This site on a bacterial YbgC/FadM family acyl-CoA thioesterase poses a problem of mixed chemistry. Its strands expose a tyrosine and threonines among charged side chains, while the neighboring loops offer backbone groups, a leucine and a histidine. A binder has to cover the modest nonpolar surface while compensating polar groups for the water they lose.

Target sequence: MKTELSLIVRPTEIDVNGHVNNAKYLEYLEWGREEWYEANDLHYETLKSLGVQTVTVNININYRRECVQGDRLTVTTEPKSVGRSSFVLEQHIYNAEGLHCADALVTSVAMDSETRKSRPVPEELRRLFHAEA

Starting nanobody (VHH): EVQLVESGGGLVQPGGSLTLSCAASGFISDRYNMAWYRQAPGKKRELVAFITPSGITVYMDSVKGRFTISRDNAKNSVYLQMNSLRAEDTAVYYCAAIDLPDNDISWGQGTLVTVSS

Computed backbone of the complex, before any changes:
Amino acid sequence: MKTELSLIVRPTEIDVNGHVNNAKYLEYLEWGREEWYEANDLHYETLKSLGVQTVTVNININYRRECVQGDRLTVTTEPKSVGRSSFVLEQHIYNAEGLHCADALVTSVAMDSETRKSRPVPEELRRLFHAEA
Amino acid sequence: EVQLVESGGGLVQPGGSLTLSCAASGFISDRYNMAWYRQAPGKKRELVAFITPSGITVYMDSVKGRFTISRDNAKNSVYLQMNSLRAEDTAVYYCAAIDLPDNDISWGQGTLVTVSS
């Protein structure tokens, strides 16, 4: 299921040049992924009860447009692909003018909570990549 | 490069409904956010809604629940269904195609919506 998160850029997120620090974009993306997990009933506690943790292992991000204090941003998150033990989420950040600020492919791995080794993506998560409208 | 032609504007009573259409002359399905903007007399043009190539929709707060943006890739068309119209919705409405890599915007000519009486 695709999700969106609305946020407003705060003063503490701005670098000395008056623009959102590049590292903050990664935090916005993380907040967007947390919303995606929550909206799909895959909270941390739910995954833990299934014996699973997800670990982000790669983020490929493109910075398209600078953001400034007070901008309202929309972070979108959608399933892109799923493998045996890994999956990819596609994320975008748009400003209040509808302009594209950043995009990213975020790769995560399903891990067994006890052994700490990779394991197959659980069906509860895998089926989100096969949903069709 | 992308040419956009809006239609469907007109006069409507408060509480009424109207559907705006936007026909694109170029292929829009995989590269463009499609959007509707509006400009009331004496005000700046403001975003009303946009729809991403993957179909995610975003709305300004004052129109959430009343307006619906959609796209029909087979017809290279974008629509804005406007329900529960209010006097404050009176404006010229512009279709826009936003080229995602560069944020270059192609604009339509605009269609007037008047909510009155």
């Amino acid at each position: 299921m695709k999700t969106e998160l609305s946020l407003i850029v705060r003063p503490t997120e701005i670098d000395v040049n008056g623009h959102v620090n590049n590292a903050k974009y990664l935090e916005y993306l993380e907040w967007g992924r947390e919303e995606w997990y929550e909206a799909n009933d895959l909270h941390y506690e739910t995954l833990k009860s299934l014996g699973v943790q997800t670990v982000t292992v790669n983020i490929n991000i493109n910075y398209r447009r600078e953001c400034v204090q007070g901008d309202r941003l929309t972070v979108t998150t959608e399933p892109k692909s799923v493998g045996r033990s890994s999956f990819v989420l596609e994320q975008h950040i748009y400003n209040a003018e509808g302009l594209h600020c950043a995009d990213a492919l975020v790769t995560s791995v399903a891990m067994d909570s006890e052994t700490r080794k990779s394991r197959p993506v659980p069906e509860e998560l895998r089926r989100l990549f096969h949903a069709e409208a | 490069e992308v040419q956009l032609v809006e239609s469907g504007g007109g006069l409507v009573q408060p509480g009424g409904s109207l559907t705006l259409s936007c026909a694109a002359s170029g292929f829009i399905s995989d590269r463009y956010n499609m959007a509707w903007y509006r400009q009331a007399p004496g005000k700046k043009r403001e975003l009303v809604a946009f729809i991403t190539p993957s179909g995610i929709t975003v709305y300004m707060d004052s129109v959430k629940g009343r307006f619906t943006i959609s796209r029909d890739n087979a017809k290279n068309s974008v629509y804005l269904q406007m329900n529960s119209l209010r006097a404050e919705d009176t404006a010229v409405y512009y279709c826009a195609a936003i080229d995602l890599p560069d944020n270059d915007i192609s604009w339509g000519q605009g269609t007037l919506v008047t909510v009155s009486s």

All structures and binding effects here are computed predictions, not measurements. Numbering is sequential along each chain and follows no antibody scheme. Each trial mutates the best design so far, called the template, and is compared with it.

At the start, the binder's N33, F50 and T52 gather around target Y94, while its S54 and I56 meet target K2, T76 and E78. CDR3 lies along the target loop from G98 to H100, and framework residues Y37 and L47 reach target E97.

## Trial 1: positions 58 and 98

Changing V to G at position 58 and I to T at position 98 is predicted to weaken binding greatly. In the template, V58 of CDR2 grazes target E4 and T74, and I98 of CDR3 rests against target G98 and L99. The mutant cannot be placed reliably on the target. Both mutations remove nonpolar surface, a possible cause, but their effects cannot be separated. The template stays.

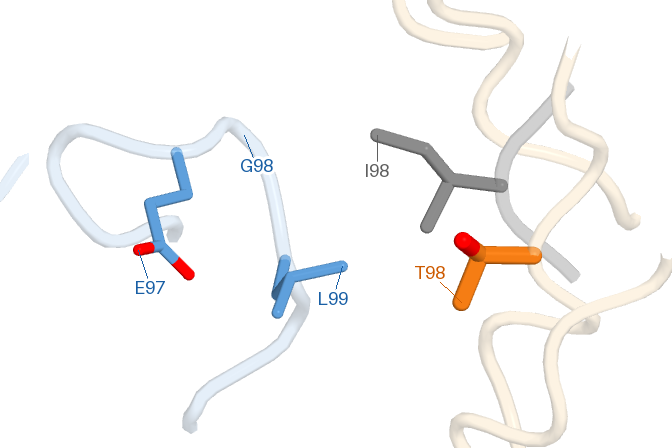
I to T at binder position 98 near target E97, G98 and L99, with the old side chain gray, the new one orange and target residues blue. Dashes in these pictures mark polar contacts in a single prediction; the text goes by what most predictions agree on, which may be fewer bonds.

## Trial 2: position 33

The CDR1 mutation N to F at position 33 is predicted to weaken binding sharply and is dropped. Binder N33 lies against target Y94 and hydrogen-bonds to the backbone of target G98. A phenyl ring cannot supply that bond and needs more room. Either could matter, but there is no dependable model of the mutant complex to check.

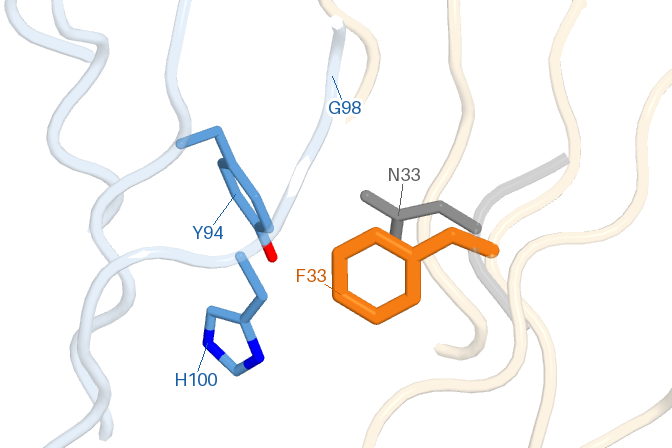
N to F at binder position 33, with target Y94, G98 and H100.

## Trial 3: positions 50 and 52

Together, F to W at position 50 and T to L at position 52 are predicted to weaken binding severely. Both original CDR2 residues touch target Y94, and binder F50 also covers target G98. The larger pair may overfill this space, although its binding arrangement is too uncertain to show that. Neither mutation is kept.

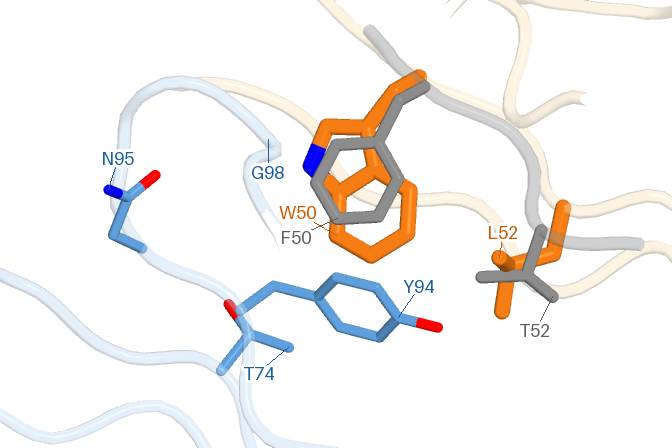
F to W at binder position 50 and T to L at 52, with target T74, Y94, N95 and G98.

## Trial 4: positions 33 and 56

This trial pairs N to Y at position 33 with I to H at position 56, and is predicted to weaken binding greatly. It replaces the amide that bonds to target G98 and the aliphatic group lying on target K2 and T76. No trustworthy complex emerges. Given trial 2, the ring at 33 could be enough to explain the loss, so the effect of histidine remains unknown. The template is unchanged.

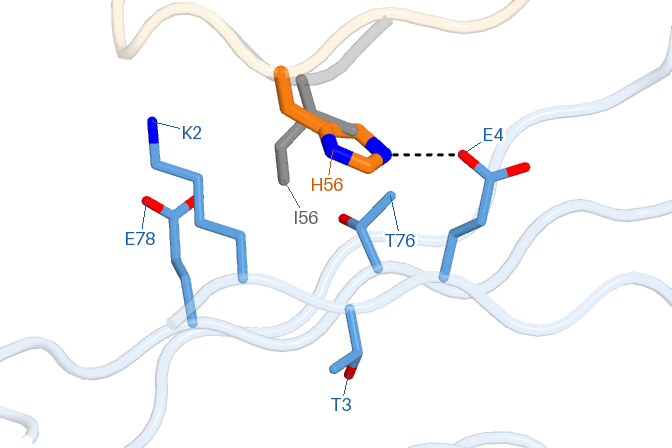
I to H at binder position 56, with target K2, T3, E4, T76 and E78.

## Trial 5: position 54

On its own, S to Y at position 54 is predicted to weaken binding by a wide margin and is discarded. Binder S54 sits against target K2, bonds to it through the serine backbone, and also hydrogen-bonds to target E78. The tyrosine's contacts cannot be assigned with confidence. Its hydroxyl sits much farther from the backbone, on a ring that may not fit here.

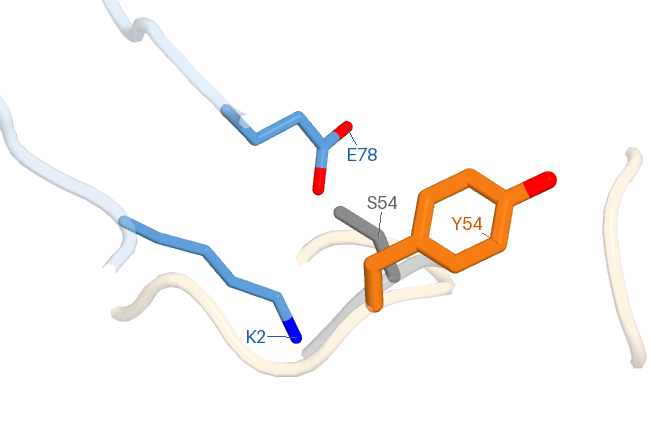
S to Y at binder position 54, with target K2 and E78.

## Trial 6: position 101

In CDR3, P to E at position 101 is predicted to strengthen binding. The proline only brushes target R64, whereas the glutamate makes a backbone hydrogen bond to it. Removing the proline ring may let the loop adjust, and a negative charge suits a neighboring arginine. Binder I98 loses its contact with target L99, apparently a tolerable cost. E101 enters the template.

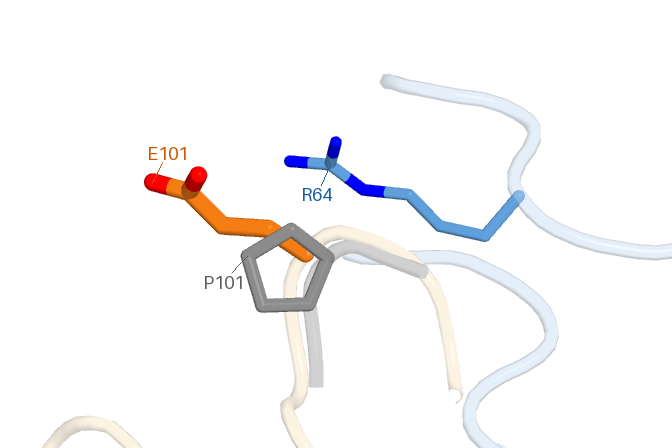
P to E at binder position 101, with target R64.

## Trial 7: positions 57 and 100

Combining T to D at position 57 with L to V at position 100 is predicted to weaken binding greatly. Binder V100 keeps the backbone hydrogen bond to target H100 but loses leucine's packing against it. Binder residue 57 still skims target E4, now placing like charges near each other. Shorter reach and repulsion are both plausible causes, and the pair is rejected.

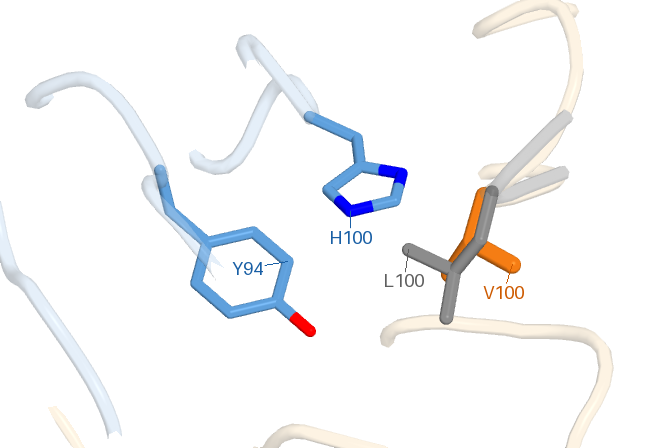
L to V at binder position 100, with target Y94 and H100.

## Trial 8: position 57

Mutating T to P at position 57 is predicted to strengthen binding, and the template takes it up. Threonine's marginal contact with target E4 disappears, and proline makes no consistent contact of its own. Elsewhere, binder E101 gains a salt bridge to target R64. Proline may stiffen CDR2 in a useful shape, but local contacts do not explain the gain.

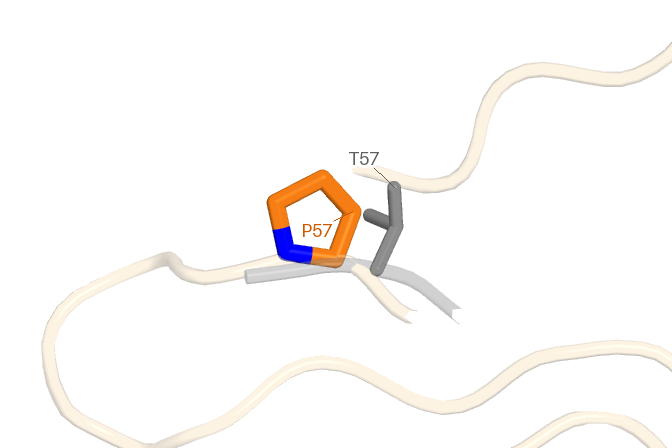
T to P at binder position 57, with no target residue close enough to draw.

## Trial 9: positions 34 and 54

The pair M to L at position 34 and S to T at position 54 is predicted to strengthen binding. Binder residue 34 has no regular target contact in either form. Binder T54 preserves the hydrogen bonds to target K2 and E78 and adds packing against the latter. An extra methyl beside a retained hydroxyl is a reasonable explanation, although L34 could contribute from within the fold. Both are carried forward.

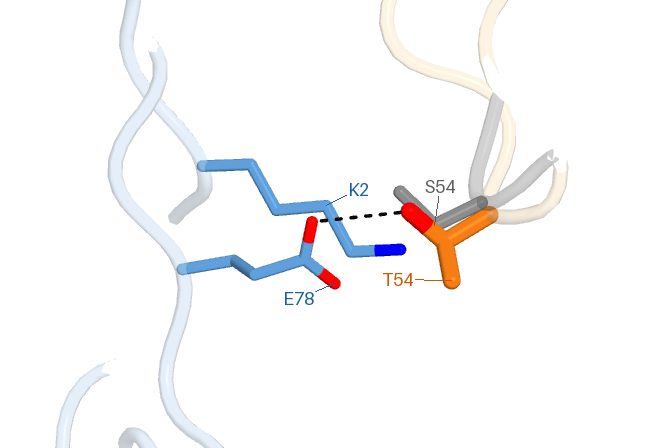
S to T at binder position 54, with target K2 and E78.

## Trial 10: position 102

Binding is predicted to stay about the same with D to T at position 102. Neither side chain holds a contact with the target. Binder I105 regains packing on target L99, without a clear benefit, so the template keeps D102.

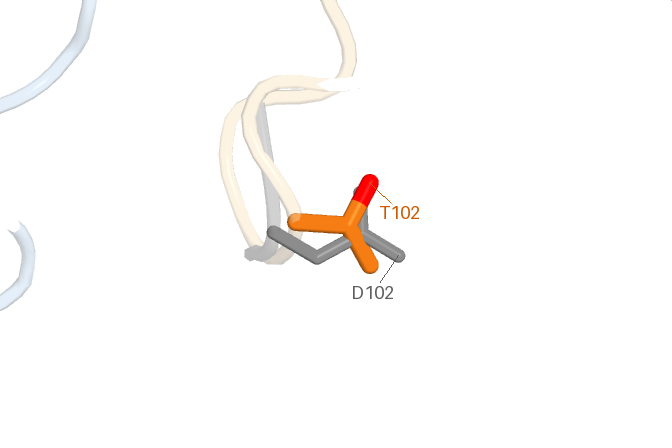
D to T at binder position 102, with no target residue close enough to draw.

## Trial 11: position 30

Switching D to S at position 30 is predicted to leave binding essentially unchanged. This CDR1 position has no lasting target contact before or after, which suggests that its charge matters little. D30 remains in the template.

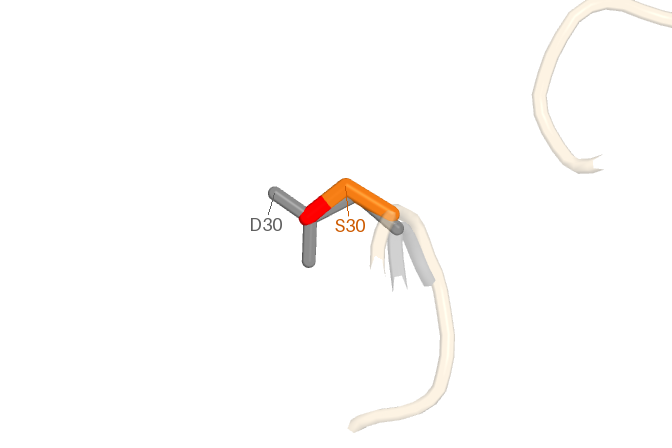
D to S at binder position 30, with no target residue near enough to show.

## Trial 12: positions 31, 55 and 99

Jointly, R to E at position 31, G to L at position 55 and D to R at position 99 are predicted to strengthen binding. None of these binder positions engages the target consistently, before or after, and binder I98 loses its packing on target G98. The contacts therefore do not explain the result, though loop shape or charge distribution might. All three join the template, with no individual credit.

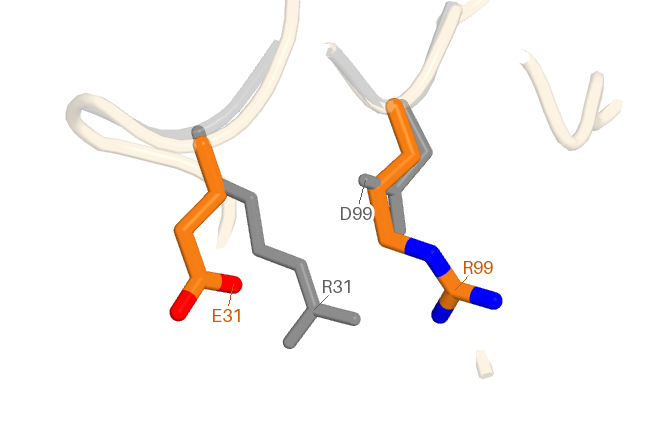
R to E at binder position 31 and D to R at 99, with no target residue near enough to show.

## Trial 13: positions 33, 56 and 100

The combination of N to G at position 33, I to L at position 56 and L to M at position 100 is predicted to weaken binding severely. Binder N33 by now only grazes target Y94, and glycine gives up even that. Binder L56 retains target T76 but loses K2 and E78, suggesting that isoleucine's branching matters. Binder M100 keeps the interactions with target H100 and also reaches Y94. That added contact does not rescue the set, no single cause is isolated, and the template stands.

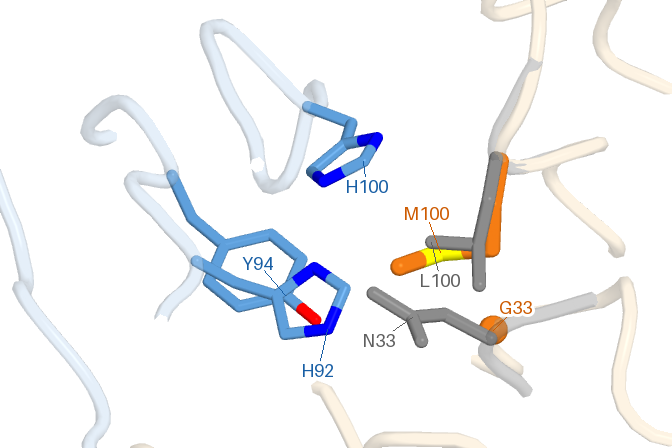
L to M at binder position 100 and N to G at 33, with target H92, Y94 and H100.

## Trial 14: position 56

Alone, I to R at position 56 is predicted to weaken binding. Isoleucine spans target K2, T76 and E78. Arginine keeps K2 but trades the others for packing on target T3 and a hydrogen bond to its backbone. Binder T52, T54 and V58 also lose packing on target Y94, E78 and T74, respectively. The long, charged side chain seems to unsettle CDR2, and I56 stays.

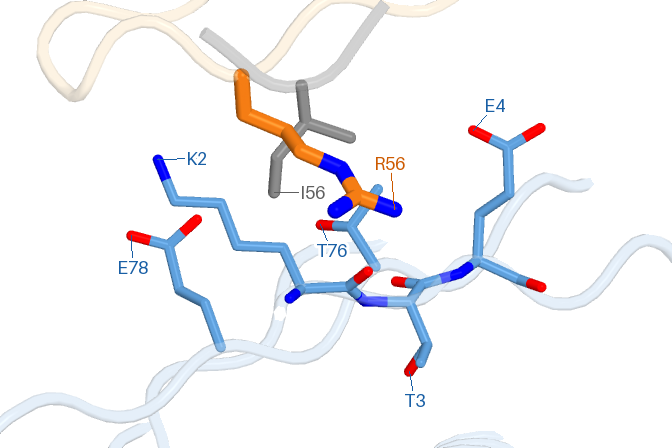
I to R at binder position 56, with target K2, T3, E4, T76 and E78.

## Trial 15: position 54

The mutation T to H at position 54 is predicted to weaken binding greatly and is not kept. Histidine reproduces threonine's contacts with target K2 and E78, but binder I56 loses its packing on target E78. That small change hardly accounts for so large an effect. Together with the tyrosine in trial 5, the result suggests that rings fit poorly here even when they can hydrogen-bond.

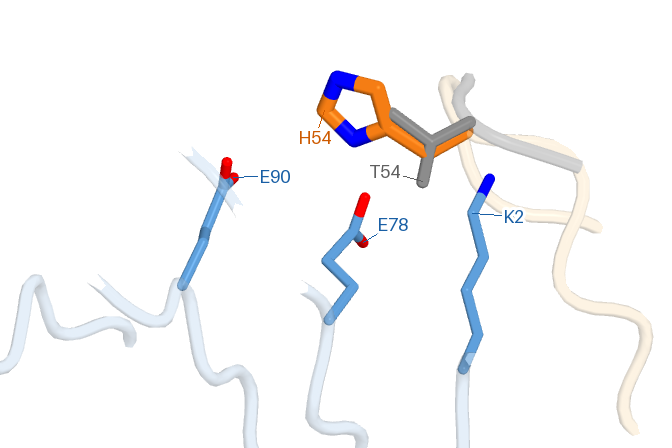
T to H at binder position 54, with target K2, E78 and E90.

## The resulting design

The best design is the template from trial 12, predicted to bind far more strongly than the start. It carries E31, L34, T54, L55, P57, R99 and E101.

Final sequence: EVQLVESGGGLVQPGGSLTLSCAASGFISDEYNLAWYRQAPGKKRELVAFITPTLIPVYMDSVKGRFTISRDNAKNSVYLQMNSLRAEDTAVYYCAAIRLEDNDISWGQGTLVTVSS

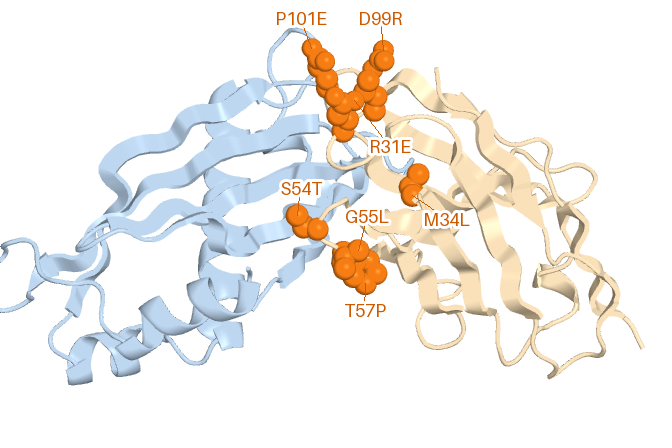
The whole final complex, with the target pale blue, the binder pale orange and side chains that differ from the start as orange spheres.

## What this target wants

The predictions favor a closely fitted CDR2. Binder F50 and T52 cover target Y94, a small hydroxyl residue at 54 bonds to target K2 and E78, a branched isoleucine at 56 spans target K2, T76 and E78, and V58 meets target T74. In CDR3, they favor L100 packing on and bonding to target H100, with the amide residue N103 against target L99 and H100. From the framework, Y37 bonds to the backbone of target E97, L47 covers target E97 and G98, and D61 forms a salt bridge with target R72. These framework residues and N103 are untested by mutation.

Around this core, the predictions favor binder P57 and E101, although the latter's contact with target R64 is not a consistent feature of the final interface. They disfavor rings at binder positions 33 and 54 and arginine at 56. Enlarging 50 and 52, or trimming 58, 98 and 100, also looks unfavorable, though that evidence comes only from combined mutations.